Target, a Rap1a immunity protein domain-containing protein from Alphaproteobacteria: MKVRLAFAALLLCLGPQAGAQAPTQAPPARAWTVEKCSRYAQSWSEALSRFGREGLSAEFLSRHDAFLASGCRTRDVCPRSPQELALADVMTIAAMNAGAASSFVPFICRD

Starting nanobody, numbered sequentially: EVQLVESGGGLVQPGRSLTLSCAASGFTVSTSPMTWYRQAPGKQRELVAFIYGGLTVYADSVKGRFTISRDNAKNSIYLQMNSLRPEDTALYYCAAKIASDRSRPGAYRYWGQGTQVTVSS

The predicted pose of the binder on its target:
């Protein structure tokens, strides 16, 4: 159990560390859905900073936050005010620019 | 009473320019979100350009080539389309969103009849 274990341990330690730099993780097909939601959320933050919060109801903002938290899956954000309607159109354009379909956005009102 | 009338479409060669007009009546364009949409045959209608107050936003596919503008005296919006490409071929619509005073959720969206733009050699 002498000198031979030391040589094998050194070679094994060098071998595994080279694999840590392998760039083989292609994103799975579902990673694009996550990426779309991430790009949309960034655009939402930017749009809010440009529009300000005037005319945006607490309900509209809260439901849009829930949309983002769901991973962009819910569809119950109802714009009513002129500011909310404008922001909905801006976010529809931003979603399309991020590579999403216009149906990606959550702006639906139940009637 | 709300009407939107698009005009200025036509057949043009690639690289040329067109200006679309949208004349509005029954509401004031300066106080409403206004949007140009387009729909190519067999495709879904897509947002092209948006104007509200001093803010304009564009689809990436037209950014730098198309310009939306507003003339409050004529109660109209425009779409200046430069460097036209065959993929810009579509029926172009003007749309307005007008907030409802009623208890119904959302707002009414009004559409024009559209003006055809065809870009081909």
């Amino acid at each position: 159990m002498k000198v031979r274990l030391a040589f094998a341990a050194l070679l094994l330690c060098l071998g595994p560390q080279a694999g840590a730099q392998a760039p083989t993780q292609a994103p799975p097909a579902r990673a694009w859905t996550v990426e779309k939601c991430s790009r949309y959320a960034q655009s939402w933050s930017e749009a809010l900073s440009r529009f300000g919060r005037e005319g945006l109801s607490a309900e509209f903002l809260s439901r849009h936050d829930a949309f983002l938290a769901s991973g962009c899956r819910t569809r119950d954000v109802c714009p009513r005010s002129p500011q909310e309607l404008a922001l909905a159109d801006v976010m529809t354009i931003a979603a399309m620019n991020a590579g999403a379909a216009s149906s990606f956005v959550p702006f639906i009102c139940r009637d | 009473e709300v009407q939107l009338v698009e005009s200025g479409g036509g057949l043009v060669q690639p690289g040329r320019s067109l200006t679309l007009s949208c004349a509005a009546s029954g509401f004031t364009v300066s106080t409403s979100p206004m949007t140009w949409y387009r729909q190519a045959p067999g495709k879904q209608r897509e947002l092209v350009a948006f104007i509200y107050g001093g803010l304009t936003v564009y689809a990436d596919s037209v950014k730098g080539r198309f310009t939306i503008s507003r003339d409050n005296a004529k109660n109209s919006i425009y779409l200046q389309m430069n460097s036209l490409r065959p993929e810009d071929t579509a029926l172009y619509y003007c749309a307005a969103k007008i907030a409802s005073d009623r208890s119904r959720p959302g707002a009414y969206r009004y559409w024009g009849q559209g003006t055809q733009v065809t870009v081909s050699s």

Every structure and binding outcome here is a computer prediction, not a measurement.

## Trial 1: T35 and A59

Problem: What's the verdict on swapping the binder's T35→K and A59→D?

Solution: Unfavourable, with far weaker predicted binding. T35 in CDR1 grazes target D89, and A59 in CDR2 grazes target I93 and N97. The variant cannot be placed reliably. Larger, charged side chains may fit poorly here, but neither swap can be blamed individually. The start remains the parent sequence.

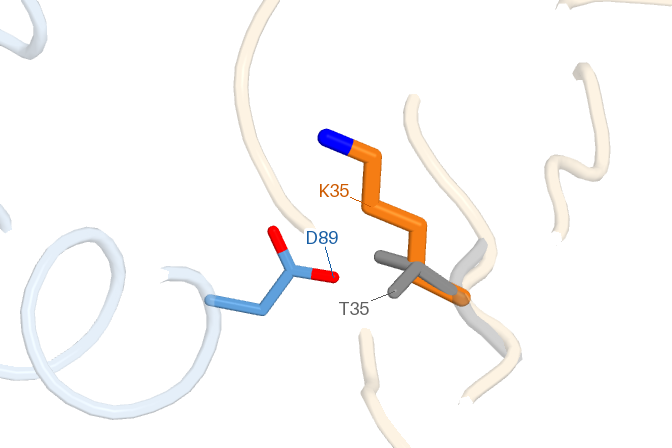
T35→K near target D89, overlaid on the parent's pose, with the old side chain gray, the new orange and target residues blue. These views use one predicted model apiece and draw its polar contacts as dashes; only those that persist from model to model count as bonds in the text.

## Trial 2: P33 and R104

Problem: Would P33→H with R104→L make the nanobody bind any differently?

Solution: Yes, more weakly, the model predicts. P33 in CDR1 rests against target A86, while R104 in CDR3 has no consistent partner. No dependable pose emerges afterwards, perhaps because histidine cannot match proline's compact fit. Both swaps are dropped.

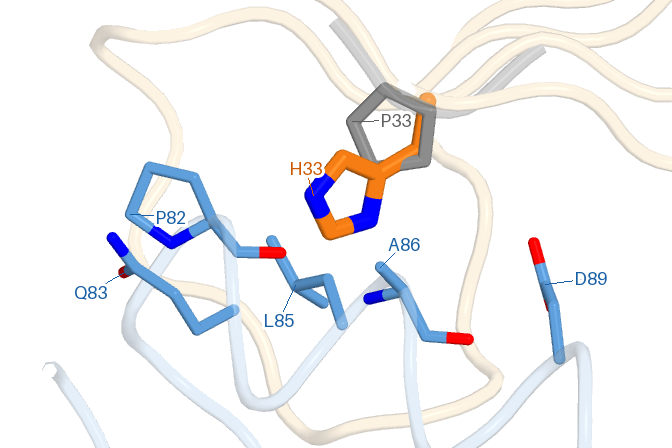
P33→H on the parent's pose, with target P82, L85, A86 and D89.

## Trial 3: L55 and P105

Problem: Is the interaction likely to be reinforced by L55→I with P105→G?

Solution: Yes, greatly reinforced in the prediction. In CDR2, L55 lies against target F51, whereas I55 meets target R50 too, and the binder's T56 gains a backbone hydrogen bond to R50. In CDR3, G105 brushes target R80 and C109, where proline has no lasting contact. Isoleucine's branch near the backbone may seat CDR2 better, although the swaps are not separated. Both enter the parent sequence.

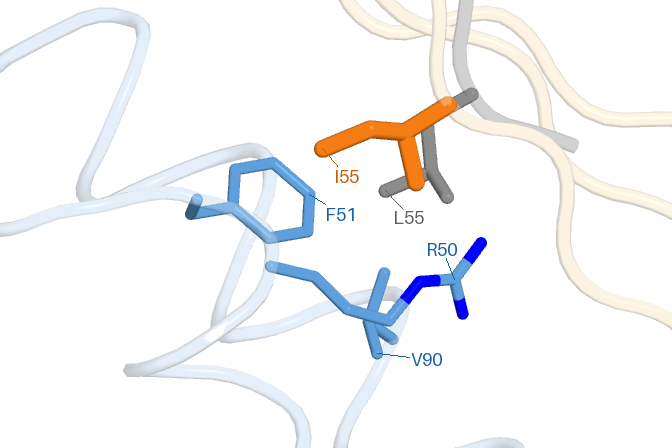
L55→I beside target R50, F51 and V90.

## Trial 4: A99

Problem: What's the verdict on A99→F?

Solution: Neutral. Predicted binding is about the same. This CDR3 alanine skims target R80 and L85, and phenylalanine settles against R80. Aromatic rings can pair well with arginine, but this contact brings no evident benefit, so A99 stays.

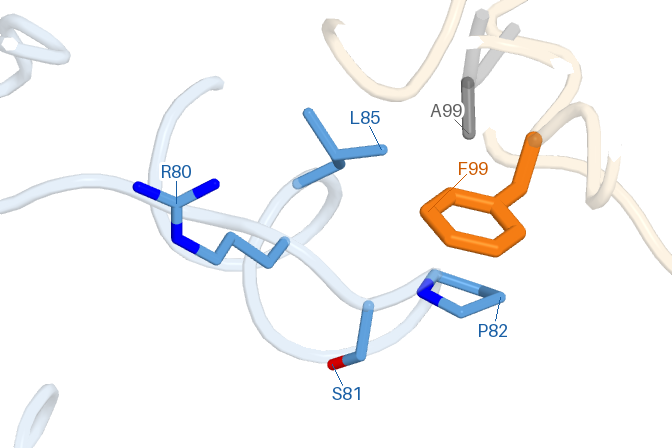
A99→F with target R80, S81, P82 and L85.

## Trial 5: R104

Problem: Would R104→Y leave the nanobody binding any differently from the parent sequence?

Solution: No, essentially no differently, as modelled. R104 in CDR3 now forms a salt bridge with target D111, and tyrosine leans against that residue instead. The charge pair seems dispensable, or the ring compensates for it. R104 is retained.

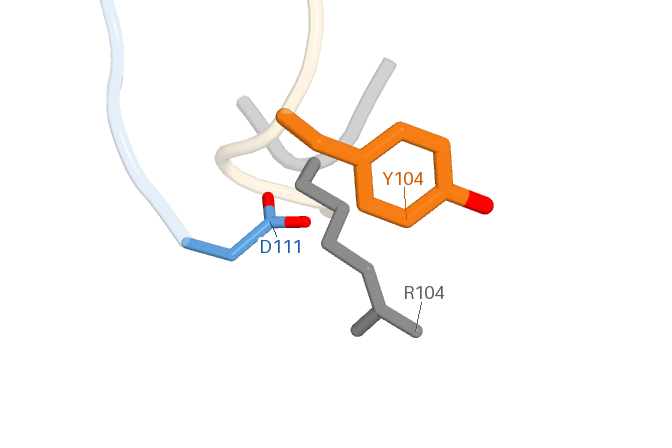
R104→Y next to target D111.

## Trial 6: I55 and V57

Problem: Are I55→L and V57→W likely to reinforce the interaction?

Solution: No, they are predicted to undermine it. In CDR2, L55 keeps target F51 but loses R50. V57 sits on target V90 and I93, while tryptophan leaves I93 and spreads across A47, R50, F51 and V90. The binder's P33 also loses target L85. The bulky ring may shift the binder, but either swap could be responsible, and neither is kept.

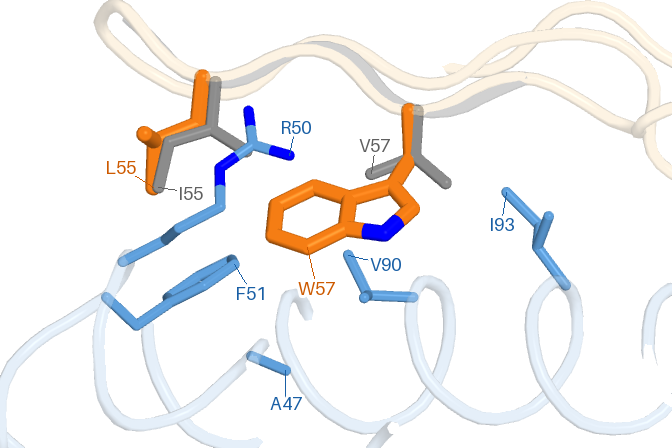
V57→W and I55→L among target A47, R50, F51, V90 and I93.

## Trial 7: F50 and Y52

Problem: What's the verdict on F50→M with Y52→A?

Solution: Unfavourable, with much weaker computed binding. In CDR2, F50 covers target F51, A86, D89 and V90, and Y52 meets target P82 and A86. Without these rings the model finds no convincing pose, plausibly because too much central packing disappears at once. The parent sequence stands.

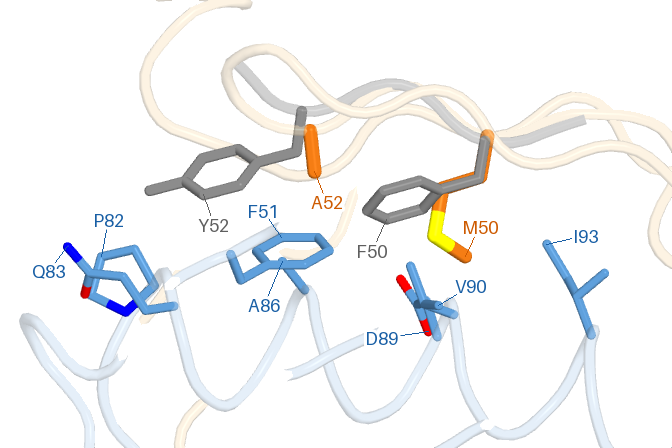
F50→M and Y52→A on the parent's pose, with target F51, P82, A86, D89 and V90.

## Trial 8: I55 and A99

Problem: Would the nanobody bind differently with I55→L and A99→D?

Solution: Yes, far more weakly, by prediction. L55 again holds target F51 but not R50. D99 stays in light touch with target R80 and loses alanine's faint contact with L85. These small changes do not explain so large a drop, though stripping water from aspartate may add a cost. Neither swap carries forward.

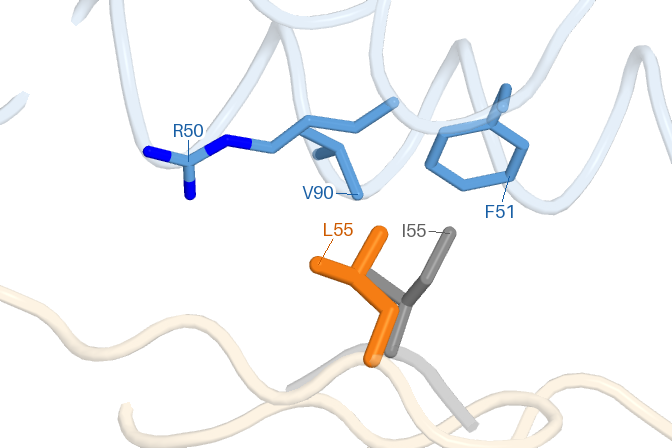
I55→L near target R50, F51 and V90.

## Trial 9: I55 and V57

Problem: Is the interaction likely to be reinforced by I55→L with V57→Y?

Solution: No, the model expects it to weaken. This time leucine preserves both target contacts, R50 and F51. Tyrosine keeps target V90 but exchanges I93 for R50. Since tryptophan also gives up I93, a compact side chain may suit position 57 better, though leucine complicates both comparisons. The parent sequence is unchanged.

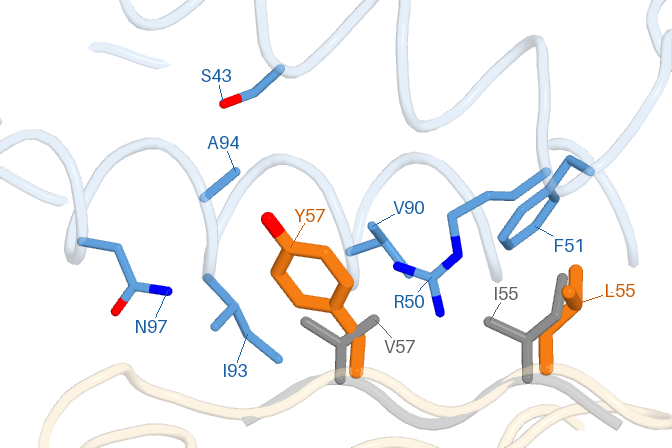
V57→Y and I55→L with target R50, F51, V90 and I93.

## Trial 10: F50

Problem: What's the verdict on F50→G?

Solution: Unfavourable: predicted binding falls steeply. Glycine leaves nothing to cover target F51, A86, D89 and V90, and the binder's placement becomes uncertain. The likely cause is a hole in the hydrophobic interface, perhaps with a looser backbone. F50 stays.

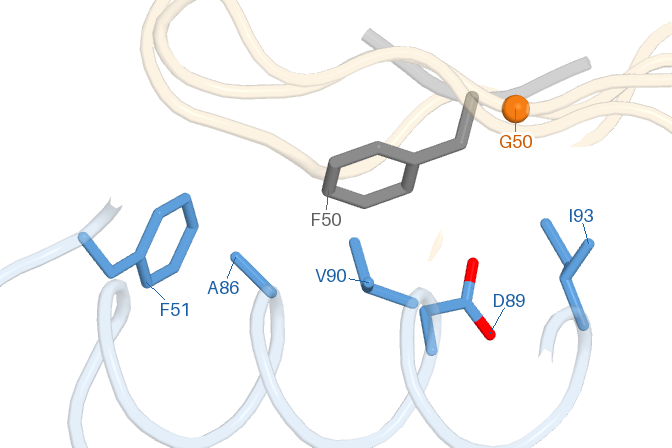
F50→G facing target F51, A86, D89, V90 and I93.

## Trial 11: G105 and A107

Problem: Would G105→P with A107→G change how the nanobody binds?

Solution: Yes, it is predicted to bind more strongly. In CDR3, P105 extends glycine's light contacts with target R80 and C109 to C78, P79 and D111. A107 presses on target L85, which G107 only skims. Proline's stiffness and glycine's freedom may together shape the loop favourably, and both join the parent sequence. Proline's return also hints that I55 drives the gain in trial 3.

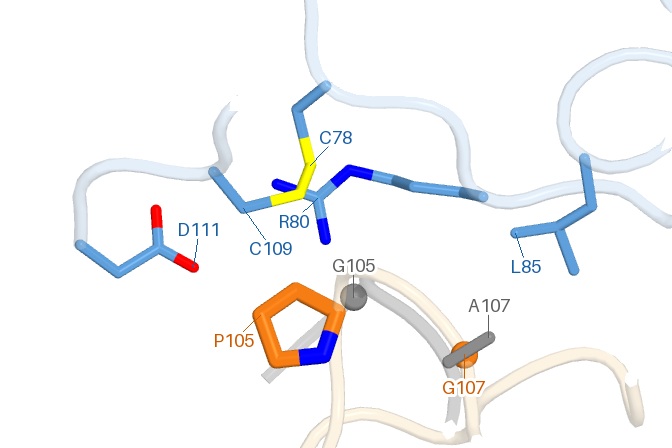
G105→P and A107→G with target C78, R80, L85, C109 and D111.

## Trial 12: V57

Problem: Is V57→F likely to reinforce the interaction?

Solution: No, it is predicted to undermine it severely. Valine's contacts with target V90 and I93 vanish, and phenylalanine finds no stable partner. The binder's T56 loses its backbone hydrogen bond to target R50, although its T35 gains a hydrogen bond to target D89. This lone swap supports the inference that aromatic rings are too bulky here. V57 remains.

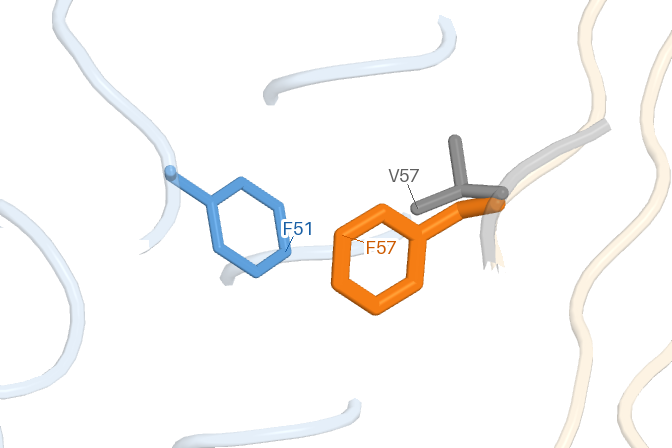
V57→F near target F51, with the parent laid onto the variant's pose.

## Trial 13: T31 and K97

Problem: What's the verdict on T31→D with K97→R?

Solution: Neutral, with computed binding roughly unchanged. In CDR1, T31 has no regular partner, and D31 just reaches target P82. In CDR3, arginine preserves lysine's contact with target L85 and salt bridge to D89, as their similar chemistry suggests. The binder's G106 adds a backbone hydrogen bond with target P79, to no clear advantage. Neither swap is adopted.

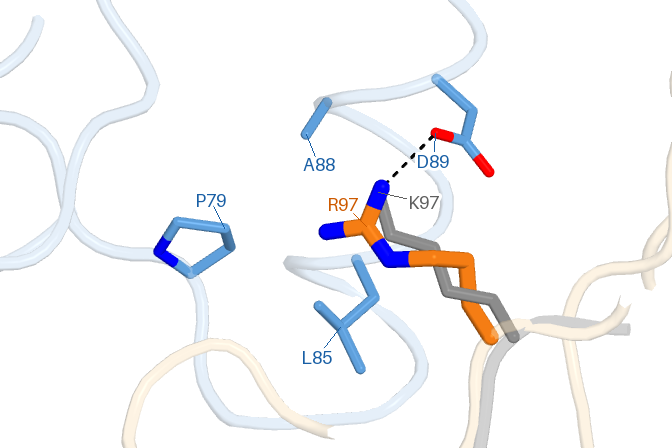
K97→R with target P79, L85, A88 and D89.

## Trial 14: F50

Problem: Would F50→L leave the nanobody binding any differently?

Solution: No, essentially no differently in the model. Leucine keeps target D89 and V90 but loses F51 and A86. Meanwhile the binder's Y52 picks up target F51, and its G106 forms a backbone hydrogen bond with target P79. With Y52 present, a sizeable hydrophobic side chain seems sufficient at position 50. The parent sequence keeps phenylalanine.

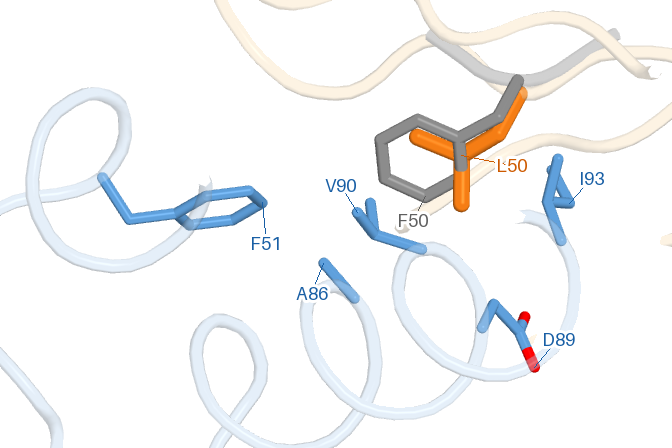
F50→L against target F51, A86, D89, V90 and I93.

## Trial 15: K97

Problem: Is the interaction likely to be reinforced by K97→V?

Solution: Yes, reinforced, according to the prediction. Valine gives up lysine's salt bridge with target D89, keeps L85 and adds P82. Elsewhere, binder L47 reaches target D89, binder Y52 meets target F51, and binder G107 hydrogen-bonds backbone to backbone with target R80. The bond from binder T56 to target R50 is lost. A short nonpolar side chain may suit this patch better than lysine or arginine, letting CDR3 settle closer. V97 enters the parent sequence.

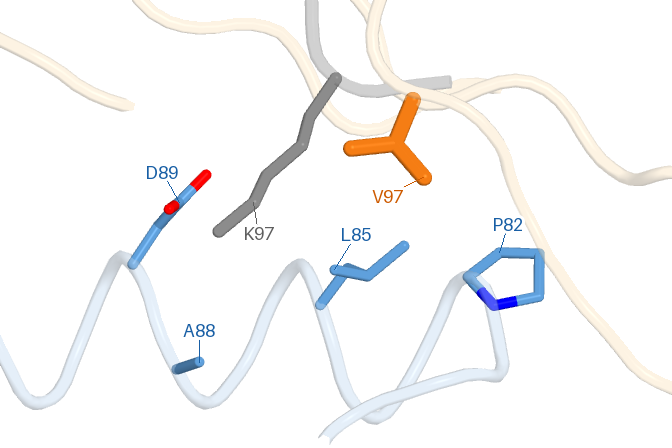
K97→V beside target P82, L85, A88 and D89.

## Trial 16: I55 and R109

Problem: What's the verdict on I55→L with R109→M?

Solution: Unfavourable, with far weaker binding expected. I55 lies against target R50 and F51, and R109 in CDR3 supplies the remaining salt bridge to target D89. The variant has no trustworthy pose. Uncharged methionine cannot replace that bridge, which may matter, but leucine could contribute too. Both swaps are discarded.

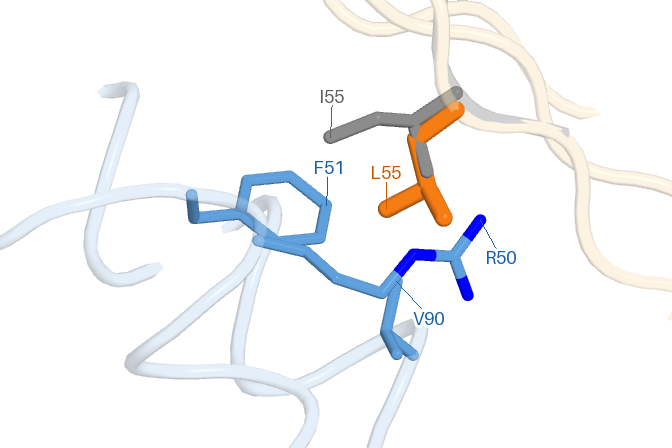
I55→L on the parent's pose, with target R50, F51 and V90.

## What this target wants

The best design comes from trial 15: EVQLVESGGGLVQPGRSLTLSCAASGFTVSTSPMTWYRQAPGKQRELVAFIYGGITVYADSVKGRFTISRDNAKNSIYLQMNSLRPEDTALYYCAAVIASDRSRPGGYRYWGQGTQVTVSS

It differs from the start by L55→I, K97→V and A107→G, and its predicted binding is far stronger, with a confidently modelled interface.

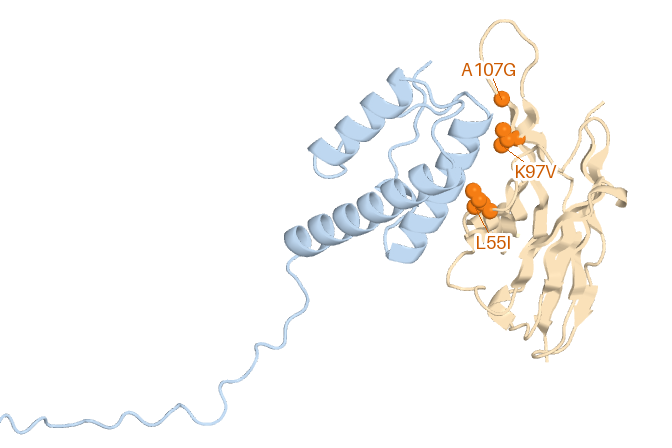
The final complex, with the target pale blue, the binder pale orange and side chains that differ from the start as orange spheres.

The predictions favour a mostly hydrophobic surface against the target helix running from P82 to N97 and the neighbouring R50 and F51. On the binder, that means a substantial nonpolar residue at 50, phenylalanine or leucine, supported by Y52, and compact branched residues at I55, V57 and V97. Binder P33 and framework L47 extend this surface.

Around it, the favoured design pairs binder R109 with target D89 and hydrogen-bonds binder Y58 and D60 to target N97, though none of these is tested alone. In CDR3, the model prefers P105 together with G107, whose backbone meets target R80.

The predictions argue against aromatic rings at 57, removing the side chain at 50 and, less certainly, leucine at 55 or loss of charge at 109. They give no clear reward for rings at 99 or 104. Here, a close fit appears to count for more than extra contacts.